Interviewer: The target is a DUF2383 domain-containing protein from Rhodobacterales, possibly just one domain of it: MSQRLNNLNTIVAVLKSGAEFYRKASRATGKTELESLFIEHAELREKVAVELSELIDEAGHEPAEASTVEQGRAHLTRIGTIFNDRDDTLVSGLEEHEDRTLAAFREAIQHRDNERDKPMLESYMQMFQHSHDKMRALKQAA

The starting binder is a nanobody: EVQLVESGGGVVQPGGSLRLSCVASRIIKRIFAMAWYRQTPGNQRDWLATIAVGNYTRYADSVKGRFTVSRDNAKNTVYLQMNSLRPEDTALYYCRDLRRDYWGQGTLVTVSS

Predicted structure:
């Protein structure tokens, strides 16, 4: 598999794990507005993961599954809800996951082998940054 | 074979408006991320606007506030509404499918008195 496709597959893995994390958080929160926001964020990640997975599959390679490293971090966040404020712990873990998701996009955008992908990846990265700003604003209003 | 077909270009006076269309062929089942570019002779294509999944839009500073990108998924079409046109907007306008890197052949916009 080319480095171009490896970089796209890294993004697929973090998007899939992020969607899982958001869906689990939506079931764990006690606040209706957070539940709705978390579902919206999960759906967005799923849609982009599907699009990128189609490119990888069309090139004759297997699209990545969810990142096991990120699944582990999400598990530790859920354990943290036992000892700390639940929604603050969930939002903090999700924001950290989003930072690593944006980092995966930046790494691919800067890579020479992904030059043809750059306009698409920049658009998705801006979309996820906008969604993150919405979540940050909601947290701050609490 | 992939076809993106731009249309709606023409001659318009400064301050006028045009709406460009980009119709995607049957190979593009639905629009995910599409962009508009323009090109003047002797120059590279300049990015103008993108519409992505979730109807998220971005604009180059040179057209922000004057141009609006939108889409109609039922018609598999992306639009560029261009308002307050200036002579420097004269160019060949292209749409681009960002997912598969397909380009249309362009539609000419001329802004002159």
């Amino acid at each position: 598999m080319s480095q171009r496709l490896n970089n796209l597959n890294t993004i697929v893995a973090v998007l899939k794990s992020g969607a899982e994390f958001y869906r689990k958080a939506s079931r764990a929160t006690g606040k209706t507005e957070l539940e709705s926001l978390f579902i919206e964020h999960a759906e967005l990640r799923e849609k982009v993961a599907v699009e990128l997975s189609e490119l990888i599959d069309e090139a004759g390679h297997e699209p990545a599954e969810a990142s096991t490293v990120e699944q582990g971090r999400a598990h530790l966040t859920r354990i943290g809800t036992i000892f700390n404020d639940r929604d603050d712990t969930l939002v903090s873990g999700l924001e950290e996951h989003e930072d690593r998701t944006l980092a995966a996009f930046r790494e691919a955008i800067q890579h020479r082998d992904n030059e043809r992908d750059k306009p698409m990846l920049e658009s998705y990265m801006q979309m996820f940054q906008h969604s993150h700003d919405k979540m940050r604003a909601l947290k701050q209003a609490a | 074979e992939v076809q993106l077909v731009e249309s709606g270009g023409g001659v318009v006076q400064p301050g006028g408006s045009l709406r460009l269309s980009c119709v995607a062929s049957r190979i593009i089942k639905r629009i995910f991320a599409m962009a508009w570019y323009r090109q003047t002779p002797g120059n590279q294509r300049d990015w103008l606007a993108t519409i992505a999944v979730g109807n998220y839009t971005r604009y180059a500073d040179s057209v922000k506030g004057r141009f609006t990108v939108s889409r109609d998924n039922a018609k598999n079409t992306v639009y560029l509404q261009m308002n307050s046109l200036r002579p420097e907007d004269t160019a060949l306008y292209y749409c681009r499918d960002l997912r598969r890197d397909y380009w249309g052949q362009g539609t000419l916009v001329t802004v002159s008195s």

Which site are we looking at?

Designer: A helical surface that mixes hydrophobic, polar and charged side chains. All the structures and binding effects we discuss come from computation, with nothing measured. Residues are numbered sequentially along each chain, without an antibody numbering scheme.

Interviewer: What does p.Arg96Phe do in the binder's CDR3 loop?

Designer: Predicted affinity is lower. An aromatic ring replaces a positive charge, but neither this candidate nor the starting design has a reliable placement on the target, so contacts cannot explain it.

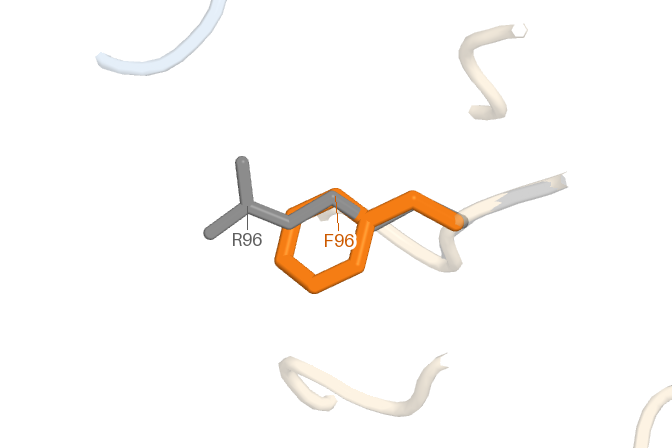
The p.Arg96Phe swap, with the old binder overlaid on the new pose, shows the old side chain in gray and the new in orange, with no target residue (otherwise blue) near enough to draw. Throughout, dashed lines are the polar contacts of just the one model drawn; the text goes by what most predictions agree on, which may be fewer bonds.

Interviewer: And p.Leu98Glu, in the same loop?

Designer: It is a poorer predicted binder. A hydrophobic side chain becomes acidic, and the pose remains uncertain.

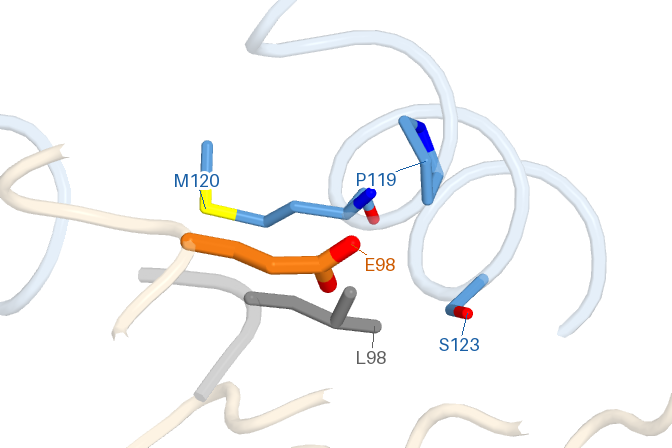
Binder swap p.Leu98Glu is shown with target Pro119, Met120 and Ser123.

Interviewer: What about p.Ala33Phe in CDR1?

Designer: That is predicted to diminish binding. The ring needs much more room than a methyl group, though without a dependable pose I cannot point to a clash.

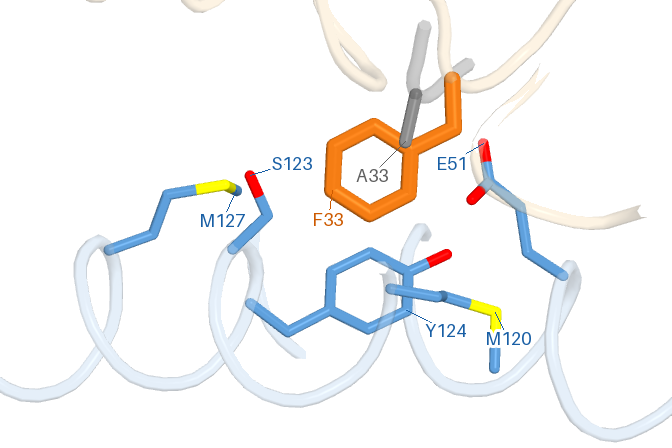
Target Glu51, Met120, Tyr124 and Met127 appear around p.Ala33Phe.

Interviewer: Back in CDR3, how does p.Leu98Gly fare?

Designer: It lowers predicted affinity. Glycine removes the side chain and loosens the backbone. Either might matter, but the contacts are unresolved.

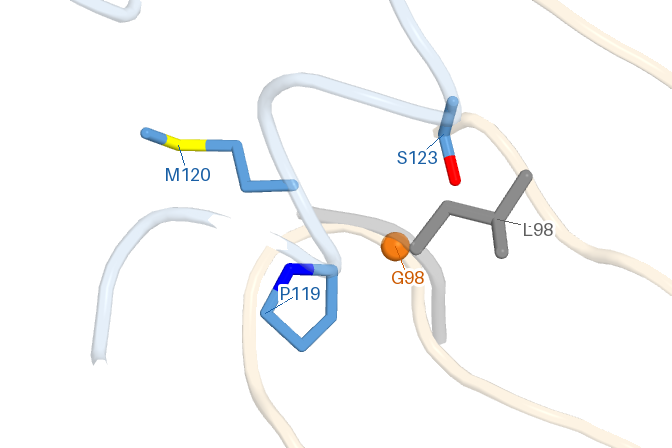
The p.Leu98Gly swap appears with target Pro119, Met120 and Ser123, the old binder overlaid on the new pose.

Interviewer: And p.Thr50His in CDR2?

Designer: This candidate is a poorer predicted binder. A larger polar ring replaces a small hydroxyl-bearing side chain, with no trustworthy pose to show why that hurts.

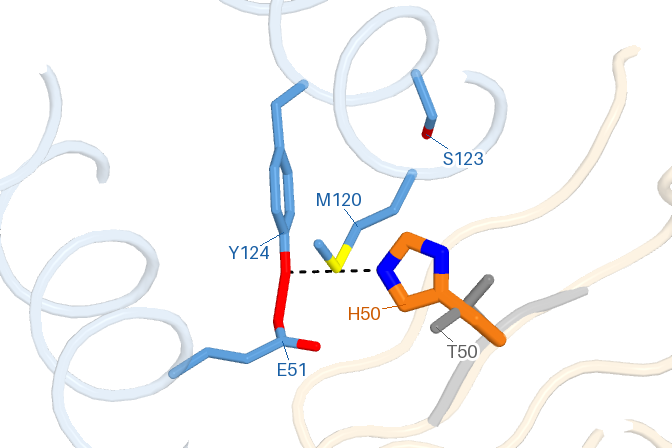
The p.Thr50His swap appears with target Glu51, Met120, Ser123 and Tyr124, the old binder overlaid on the new pose.

Interviewer: What happens with p.Leu98Asp?

Designer: Predicted affinity is lower, and the placement is still unclear. Glutamate, glycine and aspartate all fall short of leucine, which suggests that hydrophobic bulk is useful here.

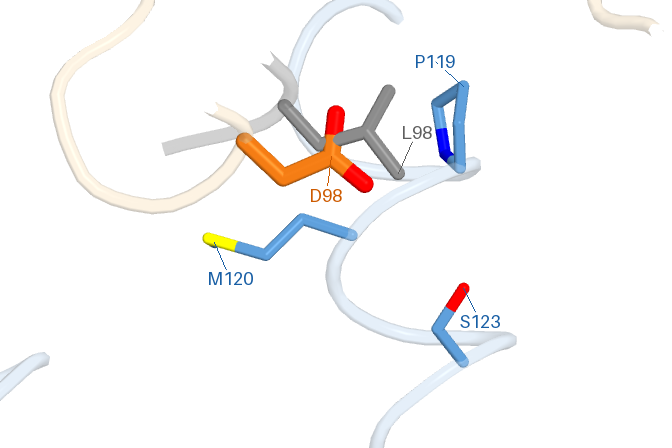
Target Pro119, Met120 and Ser123 are drawn beside p.Leu98Asp.

Interviewer: How about p.Arg100Gln, further along CDR3?

Designer: Predicted binding is about the same. Removing the charge makes no clear difference while the binder lacks a settled pose, and the arginine stays.

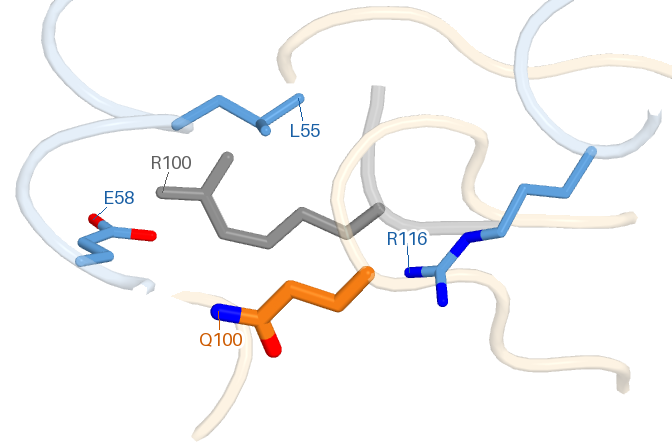
Binder swap p.Arg100Gln is shown with target Leu55, Glu58 and Arg116.

Interviewer: What does p.Tyr56Arg do in CDR2?

Designer: It is predicted to diminish binding. An aromatic face gives way to a flexible, charged chain, but neither version has contacts I can rely on.

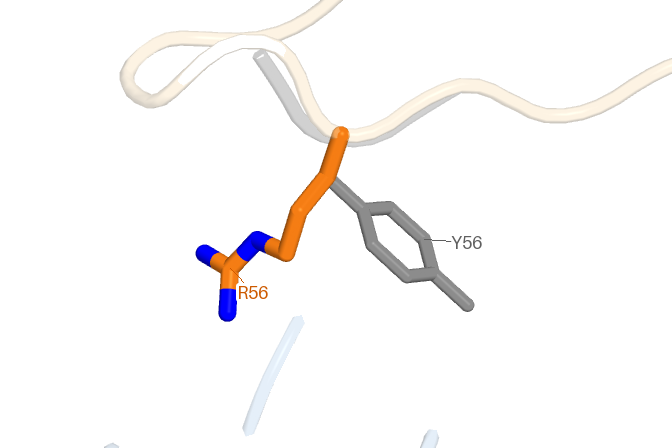
The p.Tyr56Arg swap is shown with the old binder overlaid on the new pose and no target residue within drawing range.

Interviewer: And p.Tyr56Trp?

Designer: Predicted affinity is essentially unchanged. The binder does take a defined pose, with tryptophan against target Met127. Rings pack well on methionine, but this brings no clear advantage, so the swap is not kept.

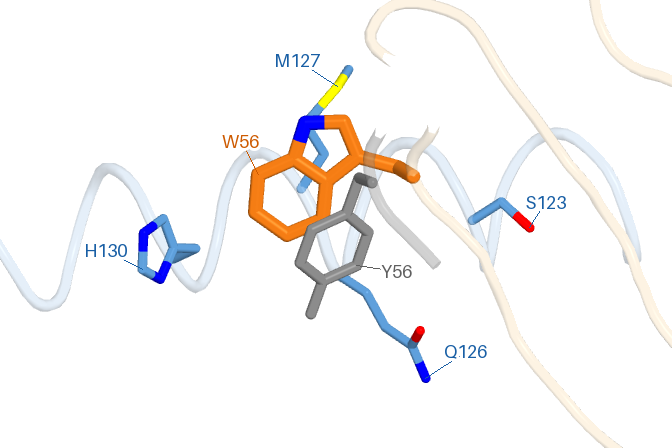
Target Ser123, Gln126, Met127 and His130 appear around p.Tyr56Trp.

Interviewer: What about p.Tyr56Leu?

Designer: It is a comparable predicted binder, with an uncertain pose. A nonaromatic hydrophobic residue seems tolerated in this background. The starting sequence remains the working design.

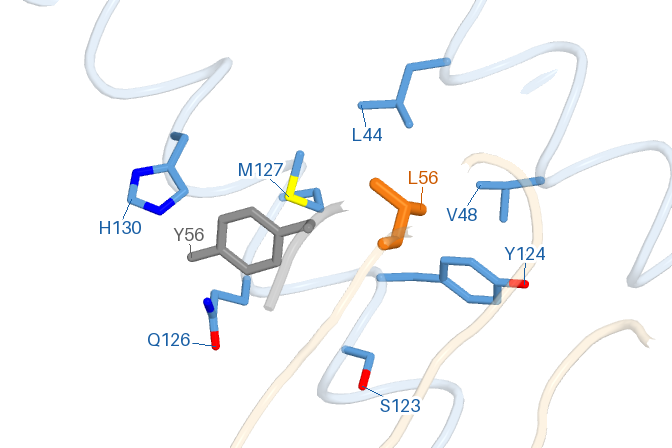
Binder swap p.Tyr56Leu is shown with target residues including Leu44, Val48, Tyr124 and Met127.

Interviewer: How does p.Ala52Asn fare, also in CDR2?

Designer: Predicted affinity is higher. Where the alanine version had no settled placement, binder Asn52 hydrogen-bonds to the side chain and backbone of target Ser123 and rests against target Tyr124 and Met127. Its amide offers directional bonds that a methyl group cannot, which may help fix the pose. This becomes the working design.

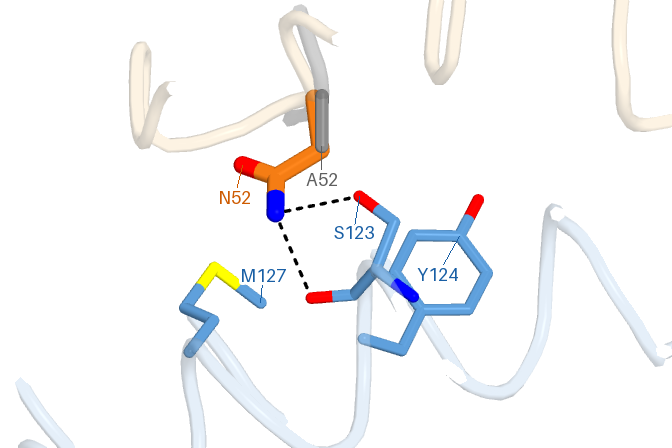
Target Ser123, Tyr124 and Met127 are drawn beside p.Ala52Asn.

Interviewer: On that background, what does nearby p.Gly54Ser do?

Designer: It lowers predicted affinity. Glycine only grazes target Leu44, and serine merely brushes Leu44 and Met127. Meanwhile, binder Asn52 loses its bond to the target Ser123 backbone. The serine may shift the loop while offering little in return.

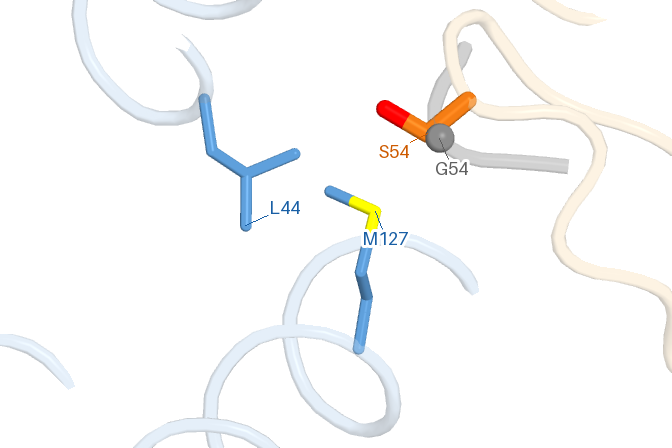
Binder swap p.Gly54Ser is shown with target Leu44 and Met127.

Interviewer: And p.Tyr56Asn?

Designer: That is a far poorer predicted binder. In the working design, Tyr56 lies against target Gln126, Met127 and His130. With asparagine, the whole pose becomes uncertain. A short polar group probably cannot replace the ring's broad packing surface.

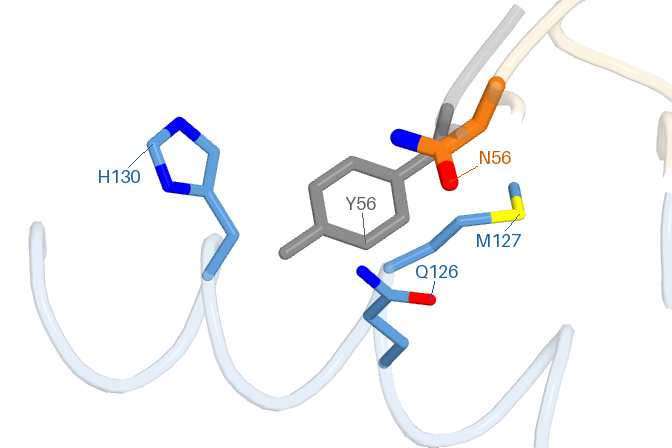
Target Gln126, Met127 and His130 appear around p.Tyr56Asn.

Interviewer: What about p.Tyr56Leu, now that the binder has Asn52?

Designer: This time predicted affinity is lower. Leucine keeps the contacts with target Gln126 and Met127 but misses His130, and a new hydrogen bond from binder Arg99 to the target Glu51 backbone does not compensate. The same swap was neutral earlier, so tyrosine's reach may count only once the pose is established.

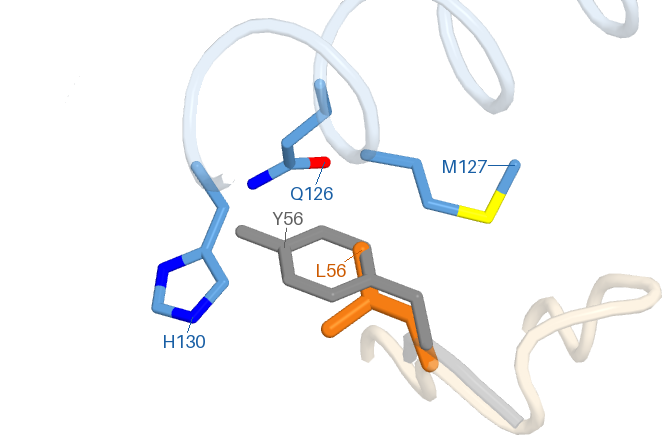
Binder swap p.Tyr56Leu is shown with target Gln126, Met127 and His130.

Interviewer: How does p.Leu98Val do in CDR3?

Designer: It is predicted to diminish binding sharply. Binder Leu98 nestles against target Pro119 and Met120, whereas the valine candidate has no reliable placement. Valine is hydrophobic too, but shorter and branched nearer the backbone. Together with the earlier swaps here, that suggests length and shape matter alongside hydrophobicity.

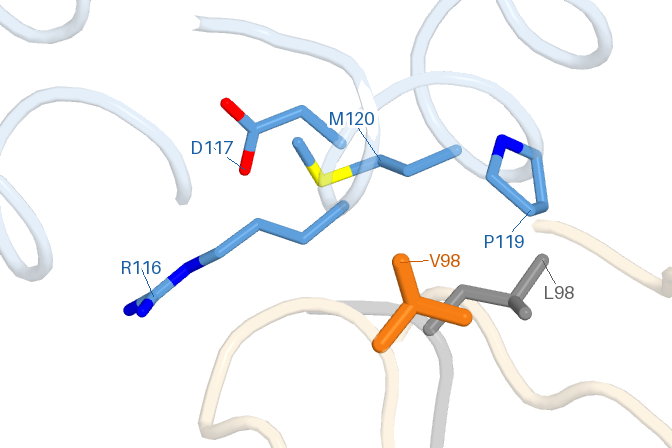
Target Arg116, Asp117, Pro119 and Met120 are drawn beside p.Leu98Val.

Interviewer: What happens with p.Phe32Tyr in CDR1?

Designer: Predicted affinity is much higher. The ring still lies against target Glu51, and the added hydroxyl hydrogen-bonds to target Glu54, whose carboxylate is a good acceptor. Elsewhere, binder Val53 gains packing and a backbone hydrogen bond with target Tyr124, while binder Arg99 loses a salt bridge to target Glu51 and gains one to Glu58. The benefit probably reflects both the new bond and this wider adjustment. The swap joins Asn52 in the working design.

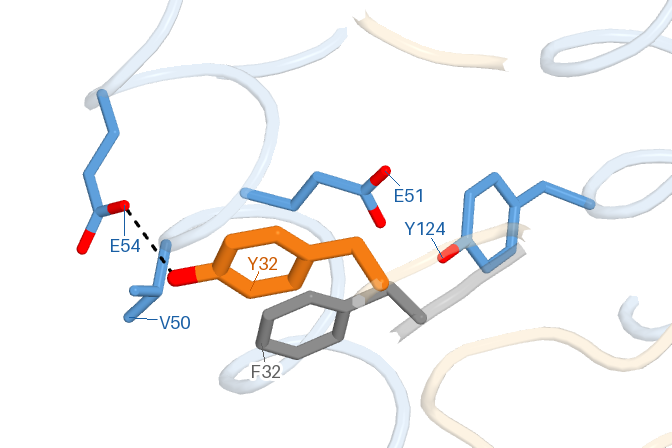
Binder swap p.Phe32Tyr is shown with target Val50, Glu51, Glu54 and Tyr124.

Interviewer: And p.Tyr32Lys?

Designer: It is a much poorer predicted binder. Lysine still touches target Glu51 but loses the hydrogen bond to Glu54 and forms no salt bridge with either. Binder Lys29 gains a bridge to target Glu58, yet binder Arg99 loses its own, and binder Tyr56 leaves target His130. A rigidly positioned hydroxyl seems to suit this acidic spot better than a flexible positive charge.

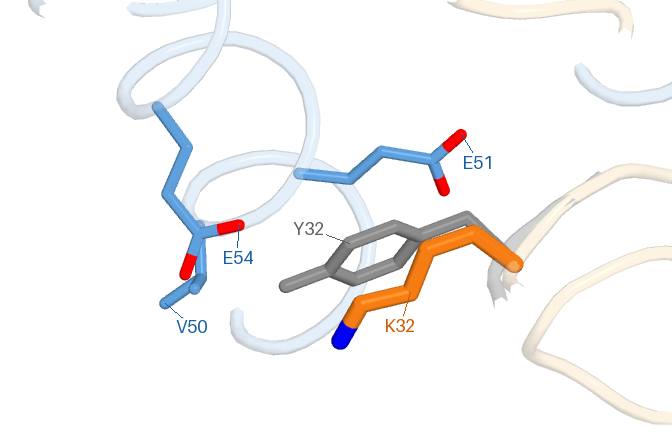
Target Val50, Glu51 and Glu54 appear around p.Tyr32Lys.

Interviewer: What does p.Arg99Thr do in CDR3?

Designer: It is predicted to boost binding. Arginine sits against target Glu51, Leu55 and Met120 and forms salt bridges with Glu54 and Glu58. Threonine gives up those bridges, keeps the packing and hydrogen-bonds to Glu51. Target Glu54 now pairs with binder Arg100 and gains packing from binder Tyr32, so the smaller residue may make room for its neighbours. The swap is kept.

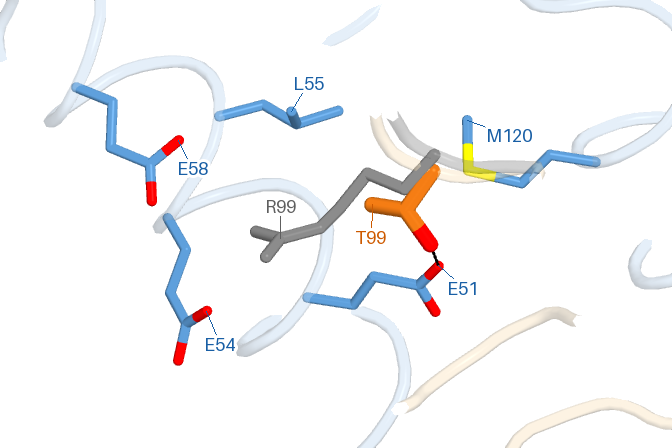
Binder swap p.Arg99Thr is shown with target Glu51, Glu54, Leu55, Glu58 and Met120.

Interviewer: Which design is best overall?

Designer: The one combining p.Ala52Asn, p.Phe32Tyr and p.Arg99Thr. It is a far better predicted binder than the start, with a confidently modelled interface. Its sequence is: EVQLVESGGGVVQPGGSLRLSCVASRIIKRIYAMAWYRQTPGNQRDWLATINVGNYTRYADSVKGRFTVSRDNAKNTVYLQMNSLRPEDTALYYCRDLTRDYWGQGTLVTVSS

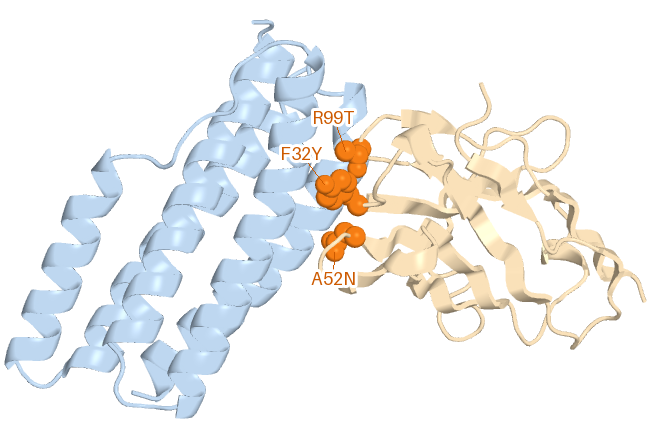
The whole final complex shows the target in pale blue, the binder in pale orange and the side chains changed from the start as orange spheres.

Interviewer: So what does this target want from a binder?

Designer: Along the target's acidic stretch, the predictions favor well-placed hydroxyls: binder Tyr32 for Glu54, and compact Thr99 for Glu51. Binder Arg100 supplies the positive charge, bridging to target Glu54 and Glu58 while its backbone bonds to Arg116, although its only swap, made before the pose settled, was neutral.

Across the rest of the site, they favor a small amide at binder position 52 for target Ser123, a broad aromatic side chain at 56 for Gln126, Met127 and His130, and leucine at 98 for Pro119 and Met120. Binder Ala33 and Val53 add packing on target Tyr124, and binder Arg58 hydrogen-bonds to target Gln126.

The predictions argue against shortening or charging binder position 98, putting asparagine or arginine at 56, and placing lysine at 32 merely because acids are nearby. They also prefer the binder's original Ala33, Thr50, Gly54 and Arg96 to the single alternative tried at each. A swap that looks harmless without a settled pose, like leucine at 56, can still cost predicted affinity once the interface takes shape.